# A nanobody interface on a putative ATP/GTP-binding protein from Streptomyces

A glutamate projected from a target helix, placing a negative charge right beside a patch of leucines flanked by arginines. This surface, on a putative ATP/GTP-binding protein from Streptomyces, was the modelled site for a nanobody binder.

Target sequence: MGWGDPLTLTVASNLNGCLSALGAHEEARRQCEEAVRRSRLALGPDDPRTLRAASNLAIFLRRLDDHQAALAVWEDTLLRYRRVLGEDHPDTLHAKRDLVALLRAMGEDDRAHAVAGEPPAGP

Starting binder: QVQLVESGGGLVQPGRSLRLSCAASGYTLSRGATAWYRQAPGKQRELVASITSLGRTDYADSVKGRFTISRDNGKNTVYLQMNSLKPEDTAVYYCNVALSAYWGQGTQVTVSS

Predicted complex (target, then binder):
């Protein structure tokens, strides 16, 4: 089992959750960034495991309230999911839901409705 | 209210060029991703080219080296320059902004003699 192994990436993601629960947010961000870097080198930028690592980074950037950075990561990730897996693939739909959640956290409700395919918010 | 105008389609001979435009109002295109998709009759819509908020571009393999996506922030417009057009490029082309689930009418590109 080498570096970039799916089990290794899964363990790294769980450790980052634990670090975040203990308030080690900056270290968790560094670990997520390293996981994405390692995954891109070992597997390529379009590999679903690399996209999962990028998703974890975006989730953590949102926890740090760096919403613009989280958005940039999600834009790239969702565009890659759409290109590689198609718009209706379960992983693409999951990433779409995560982007919608981020947009709502940013107060971007009109964009969130547009991404989700929902009618504009009523009165 | 975001409004989007897709234009620049038409009928051209193989080997010629077209430039598609996606102009927005009510939304600053540099704040998010913009992508061009196309749909040929009887086929699924496919991603052709994309440009992220940070300016990173990506292309479908079938158009690499022939098509170029770009953004003019001063005009709030994203372009798709399509060179060396082939009959296989015949499709309705759609601009999608901010990863929206909604689709406009698109602009028809027809490549034939």
């Amino acid at each position: 089992m080498g570096w970039g192994d799916p089990l290794t990436l899964t363990v790294a993601s769980n450790l980052n959750g634990c670090l975040s629960a203990l308030g080690a947010h900056e270290e968790a961000r560094r670990q997520c960034e390293e996981a994405v870097r390692r995954s891109r080198l070992a597997l390529g930028p379009d590999d679903p495991r690399t996209l999962r690592a990028a998703s974890n980074l975006a989730i953590f950037l949102r926890r740090l309230d760096d919403h613009q950075a989280a958005l940039a990561v999600w834009e790239d990730t969702l565009l890659r999911y759409r290109r590689v897996l198609g718009e209706d693939h379960p992983d693409t739909l999951h990433a779409k839901r995560d982007l919608v959640a981020l947009l709502r956290a940013m107060g971007e409700d009109d964009r969130a409705h547009a991404v989700a395919g929902e009618p504009p918010a009523g009165p | 209210q975001v409004q989007l105008v897709e234009s620049g389609g038409g009928l051209v001979q193989p080997g010629r060029s077209l430039r598609l435009s996606c102009a927005a109002s009510g939304y600053t295109l540099s704040r998010g991703a913009t992508a061009w998709y196309r749909q040929a009759p009887g086929k699924q819509r496919e991603l052709v080219a994309s440009i992220t908020s940070l300016g990173r571009t990506d292309y479908a393999d079938s158009v690499k080296g022939r098509f170029t996506i770009s953004r003019d922030n001063g005009k709030n417009t994203v372009y798709l320059q399509m060179n060396s057009l082939k009959p296989e490029d015949t499709a309705v082309y759609y601009c999608n902004v901010a990863l929206s689930a909604y689709w406009g009418q698109g602009t028809q590109v027809t490549v034939s003699s």

Every structure and effect on binding reported here came from computation, not experiment. Residues were numbered sequentially along each chain, not by an antibody scheme. Each step changed the working design, the best binder so far, and only improvements were carried forward.

## The three CDR loops

Step 1 changed binder Arg31 to Tyr and Leu99 to Pro. The arginine had formed a salt bridge with target Glu108, and the leucine had nestled among target Glu75, Leu78, Leu79, Arg82 and Leu99. The resulting binder was predicted to be far looser. No reliable pose emerged, possibly because the pair removed a charge contact while constraining the CDR3 backbone.

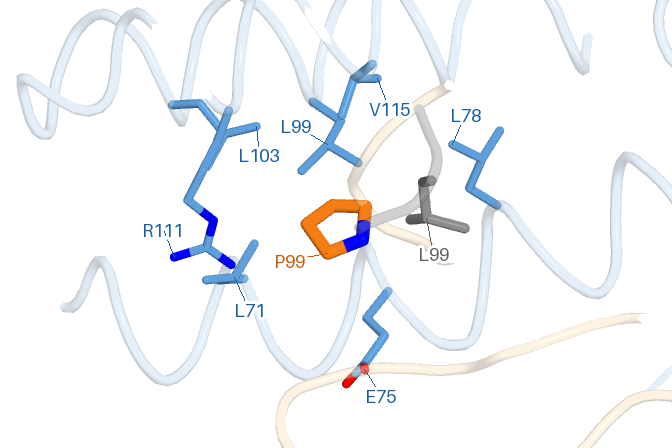
Binder Leu99 to Pro, with the old side chain gray, the new one orange, and target residues including Glu75, Leu78 and Leu99 blue. Dashes in these pictures mark polar contacts in a single prediction; the discussion ignores those that don't recur across predictions.

Step 2 changed Asp58 to Tyr and Tyr102 to Phe. The aspartate had paired with target Arg80 and Arg83, while the tyrosine had lain against target Ala114 and Gly117 and hydrogen-bonded to the backbone of Gly117 and Glu118. With both introduced, the modelled complex was far weaker. Its geometry was uncertain, but losing a carboxylate and a hydroxyl may have cost polar contacts.

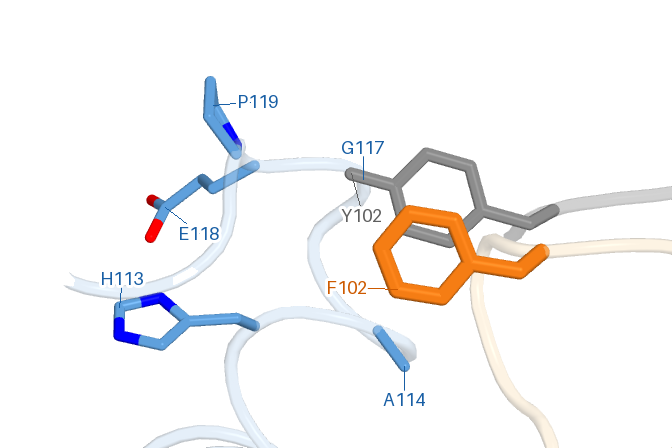
Binder Tyr102 to Phe, laid onto the earlier pose, near target Ala114, Gly117 and Glu118.

Step 3 changed Tyr27 to Pro, Ser50 to Arg and Ser53 to Gly, residues that had contacted target Arg111, Leu79 and Glu75, respectively. The combination greatly weakened the predicted interaction. The binder could not be placed reliably, leaving crowding by the arginine and loss of the Ser53 hydroxyl as possible causes.

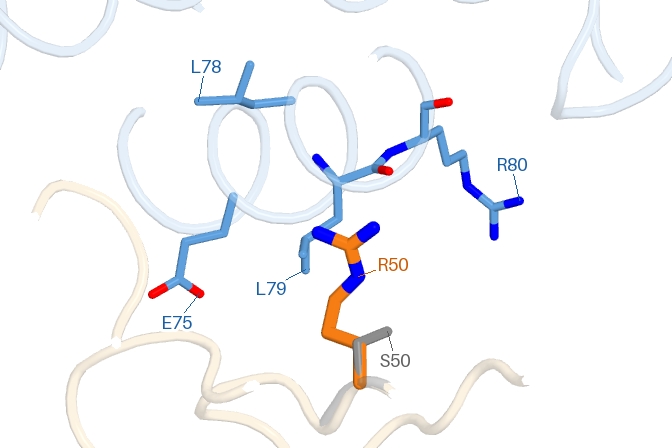
Binder Ser50 to Arg, laid onto the earlier pose, near target Glu75, Leu79 and Arg80.

Step 4 changed Arg31, the partner of target Glu108, to Tyr, and Gly32, which had grazed target Glu75 and Arg111, to Lys. This variant was computed to bind far more loosely and had no dependable pose. The lysine apparently could not stand in for the charge removed next door.

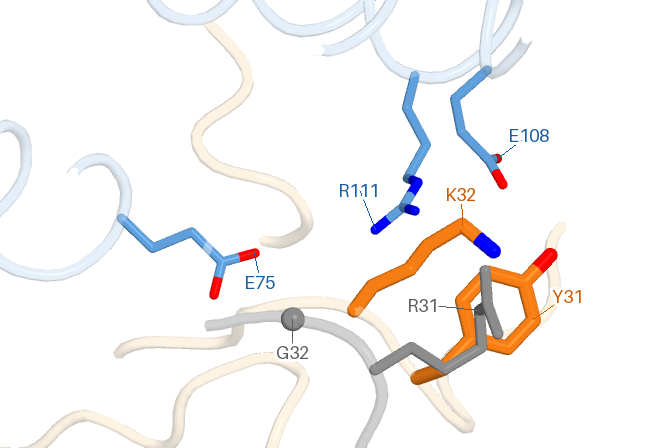
Binder Arg31 to Tyr and Gly32 to Lys, with target Glu75, Glu108 and Arg111.

Step 5 changed the lightly engaged Gly32 to Tyr, and binder Leu99, on the target's leucine patch, to Phe. When these were introduced, the predicted complex was tighter, and the variant became the working design. Tyr32 rested against target Arg111 and Ala114. Phe99 covered the patch, reached target Val115 and made backbone hydrogen bonds to target Arg82 and Lys96. Binder Arg31 also gained a salt bridge with target Asp110. The rings probably buried more surface, although neither was tested alone.

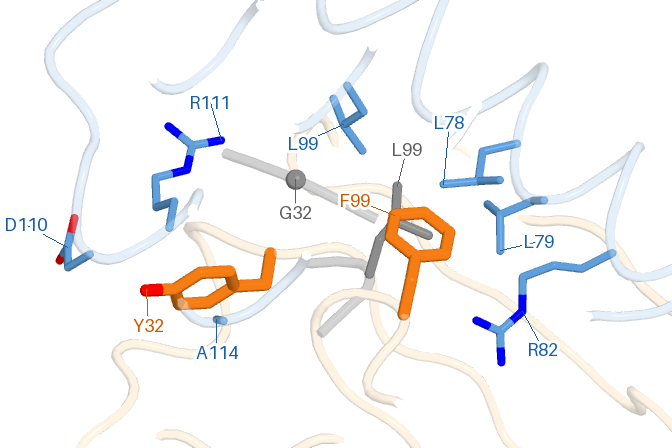
Binder Leu99 to Phe and Gly32 to Tyr, with target Leu78, Leu79, Arg82, Arg111 and Ala114.

## CDR2 along the helix

Step 6 changed Asp58, salt-bridged to target Arg80 and Arg83, to Ser. This left the predicted interaction about the same and was not kept. The serine only brushed target Arg80, suggesting that the bridges offered little net benefit, as often happens when water competes for charged groups.

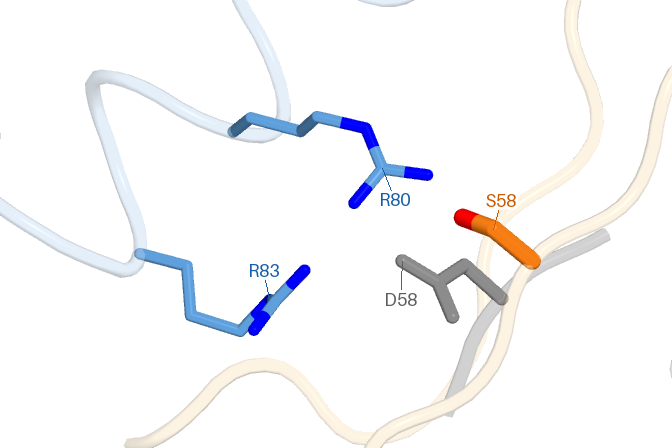
Binder Asp58 to Ser, with target Arg80 and Arg83.

Step 7 changed Thr52, which had leaned on target Glu75, to Tyr. The resulting binder was expected to be far looser. No trustworthy pose was found, and the ring was probably too large to fit so close to the helix.

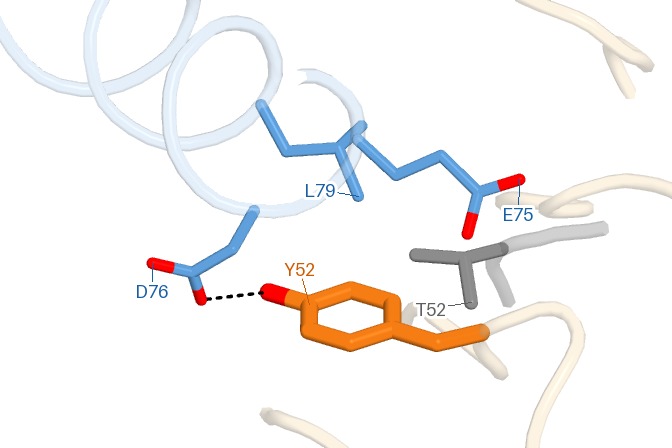
Binder Thr52 to Tyr, with target Glu75, Asp76 and Leu79.

## The hydrophobic patch and its surroundings

Step 8 changed both Ala98 and Phe99 to Met. The alanine had touched target Ala114 and Val115, and the phenylalanine had covered the leucine patch. With the methionines in place, the computed complex was weaker. The binder shifted as Met98 reached target Leu71 and Glu75, while Met99 kept only target Leu78 and Arg82. Flexible chains seemed a poor substitute for a small residue beside a rigid ring.

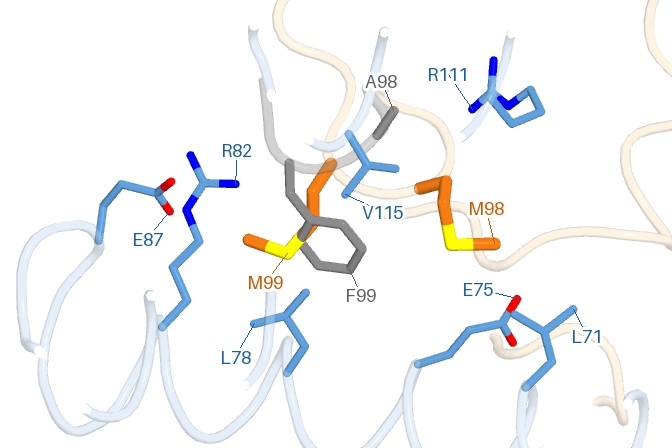
Binder Phe99 to Met and Ala98 to Met, with target Leu71, Glu75, Leu78 and Arg82.

Step 9 changed Tyr27 to Leu and Tyr32 to Val. Both rings had lain on target Ala114, and Tyr32 also on target Arg111. The pair greatly weakened the modelled interaction. The pose was unresolved, but the smaller side chains may have failed to span that surface.

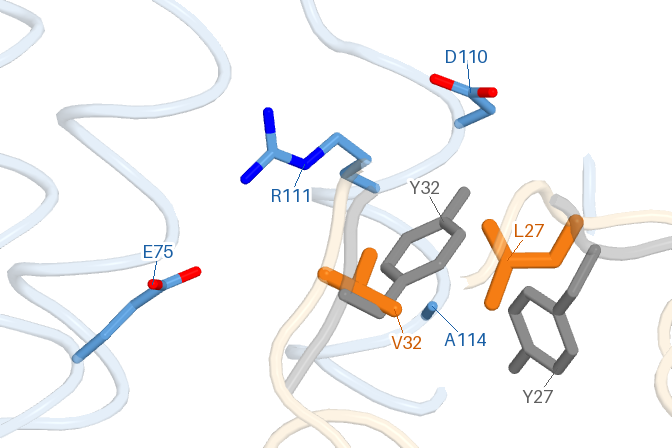
Binder Tyr32 to Val and Tyr27 to Leu, with target Asp110, Arg111 and Ala114.

Step 10 changed Arg56 to Tyr, Asp58 to Glu and Ala98 to Phe. On the target, the arginine had paired with Asp76, the aspartate with Arg80 and Arg83, and the alanine had met Ala114 and Val115. The product was a far looser binder in the prediction and lacked a credible pose. Bulk at binder position 98 was one plausible cause.

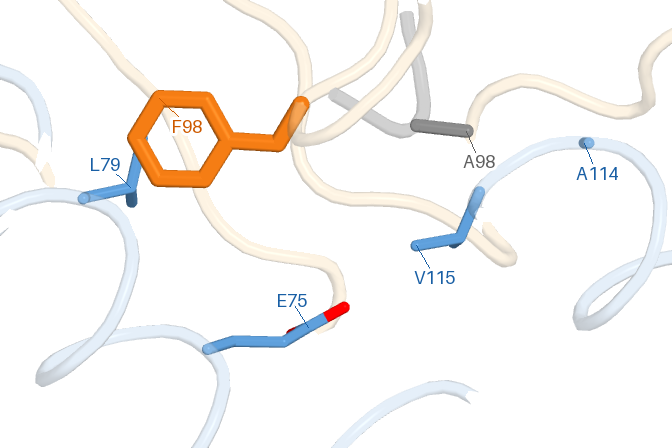
Binder Ala98 to Phe, laid onto the earlier pose, near target Glu75, Ala114 and Val115.

Step 11 changed Arg56 to Leu, Ala98 to Asp and Phe99 to Ile, altering the partner of target Asp76 and both residues facing target Val115. Once these were introduced, the predicted complex was far weaker. Contacts could not be assigned, though a carboxylate against nonpolar surface would likely be costly.

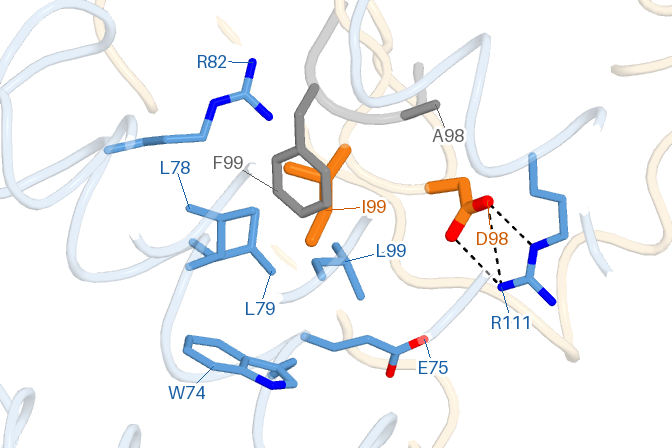
Binder Phe99 to Ile and Ala98 to Asp, with target Glu75, Leu78, Leu79 and Arg82.

Step 12 changed Ser50 to Gly, Tyr59 to Phe and Ala98 to Gly. The serine had touched target Leu79, the alanine target Ala114 and Val115, and the tyrosine nothing consistently. Together the changes strengthened the predicted interaction and entered the working design. The new residues made only glancing contacts, but binder Ala33 and Phe99 now met target Glu75, and binder Tyr37 hydrogen-bonded to target Glu87. Removing side chains may have let their neighbours settle closer.

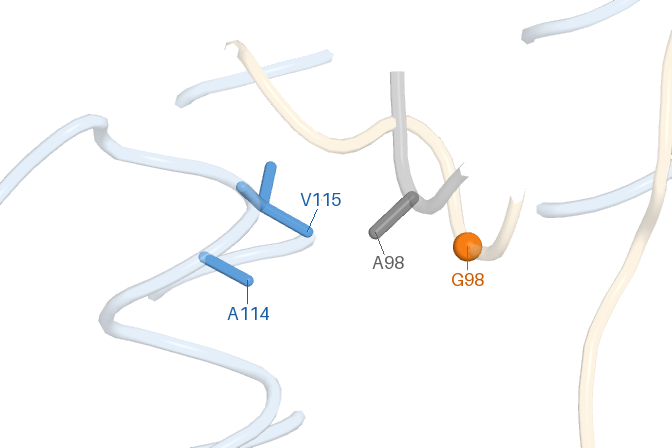
Binder Ala98 to Gly, with target Ala114 and Val115.

Step 13 changed Ala33 to Pro, Phe59 to Lys and Phe99 to Met, which had respectively touched target Glu75, skimmed target Arg83 and covered the leucine patch. The resulting binder was modelled as far looser. Packing partners persisted, so the contacts did not readily explain so large a drop, although hydrogen bonds to target Arg82 and Arg111 were lost.

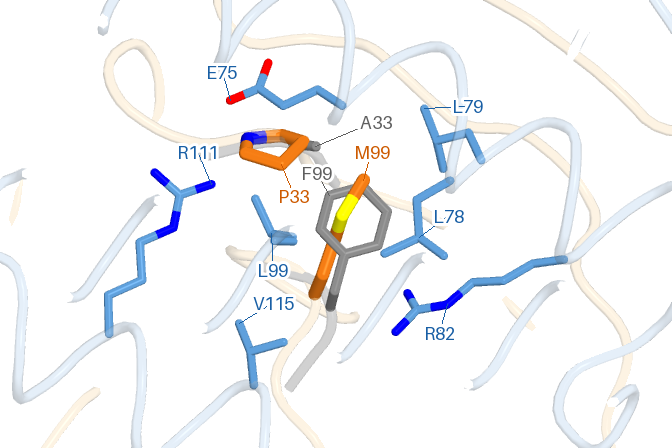
Binder Phe99 to Met and Ala33 to Pro, with target Glu75, Leu78, Leu79 and Arg82.

Step 14 changed Arg31 to Lys, Phe99 to Thr and Tyr102 to Pro. Their target partners had included Glu108, the leucine patch, and Ala114 with Gly117, respectively. With these changes, the computed complex was weaker. Lys31 lacked the salt bridge, Thr99 touched only target Arg82, and Pro102 made no lasting contact. Any of these losses could have contributed.

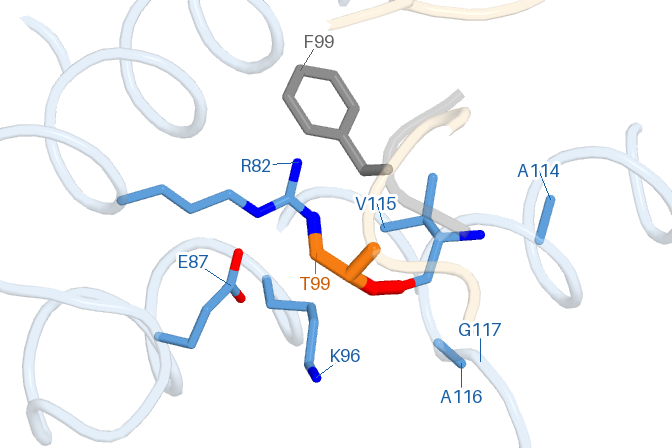
Binder Phe99 to Thr, with target Arg82, Glu87, Lys96 and Val115.

## CDR2 and the charged rim

Step 15 changed Thr52 to Val, Leu54 to Asp and Arg56 to Glu. The threonine had rested on target Glu75, the leucine had grazed target Ala72 and Glu75, and the arginine had no stable partner in this working design. The set greatly weakened the predicted interaction. Val52 met target Glu75 and Asp76, Asp54 met target Ala72, and Glu56 stayed free. Repulsion between the new carboxylates and this acidic stretch was a likely reason.

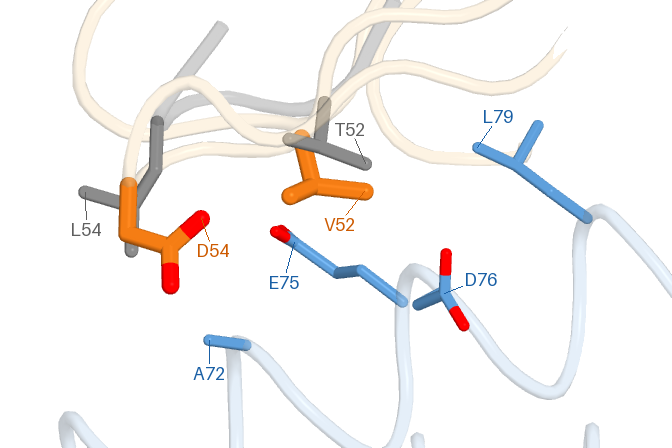
Binder Thr52 to Val and Leu54 to Asp, with target Ala72, Glu75 and Asp76.

Step 16 changed Ser53, which had hydrogen-bonded to target Glu75 through both backbone and side chain, to Lys. This binder was predicted to be far looser, with no well-defined pose. Despite its complementary charge, the long lysine presumably could not reproduce the serine's close-range geometry.

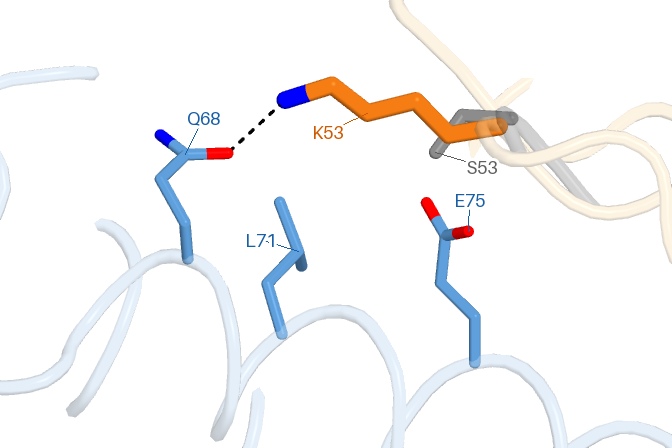
Binder Ser53 to Lys, with target Gln68, Leu71 and Glu75.

Step 17 again changed Asp58 to Ser. The aspartate had still bridged target Arg80 and Arg83, but now also lay near target Asp46. When serine was introduced, the modelled complex was tighter, and the change was kept. Ser58 made only light contacts, while the backbone of binder Phe59 gained a hydrogen bond to target Arg83. That bond, or relief of repulsion from target Asp46, might explain the difference from step 6.

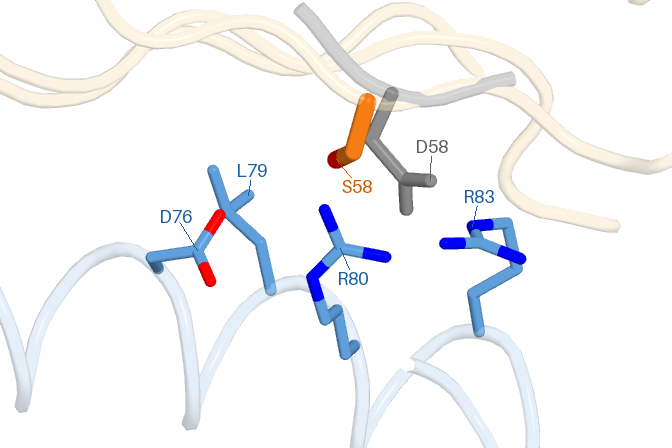
Binder Asp58 to Ser, with target Leu79, Arg80 and Arg83.

## The whole interface

The design from step 17 was the best overall and was predicted to bind far better than the start. It carried Gly32 to Tyr, Ser50 to Gly, Asp58 to Ser, Tyr59 to Phe, Ala98 to Gly and Leu99 to Phe.

Final binder: QVQLVESGGGLVQPGRSLRLSCAASGYTLSRYATAWYRQAPGKQRELVAGITSLGRTSFADSVKGRFTISRDNGKNTVYLQMNSLKPEDTAVYYCNVGFSAYWGQGTQVTVSS

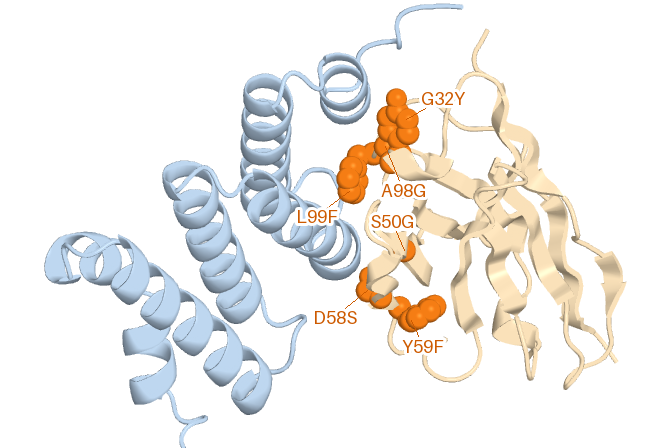
The final complex, with the target pale blue, the binder pale orange and side chains that differ from the start as orange spheres.

The predictions favored a binder with phenylalanine at position 99 over target Leu78, Leu79, Leu99 and Val115, tyrosine at 32 against target Arg111, and arginine at 31 paired with target Glu108. Around target Glu75 they favored the compact, polar Thr52 and Ser53. Small residues suited binder positions 50 and 98, and serine at 58 helped only in the later background.

The predictions disfavored bulk at binder positions 52, 53 and 98, loss of the rings at 32 and 99, prolines in the contact loops, and added acids facing target Glu75 and Asp76. Only positions 52, 53 and 58 were tested singly, so the other preferences were inferred from combined changes.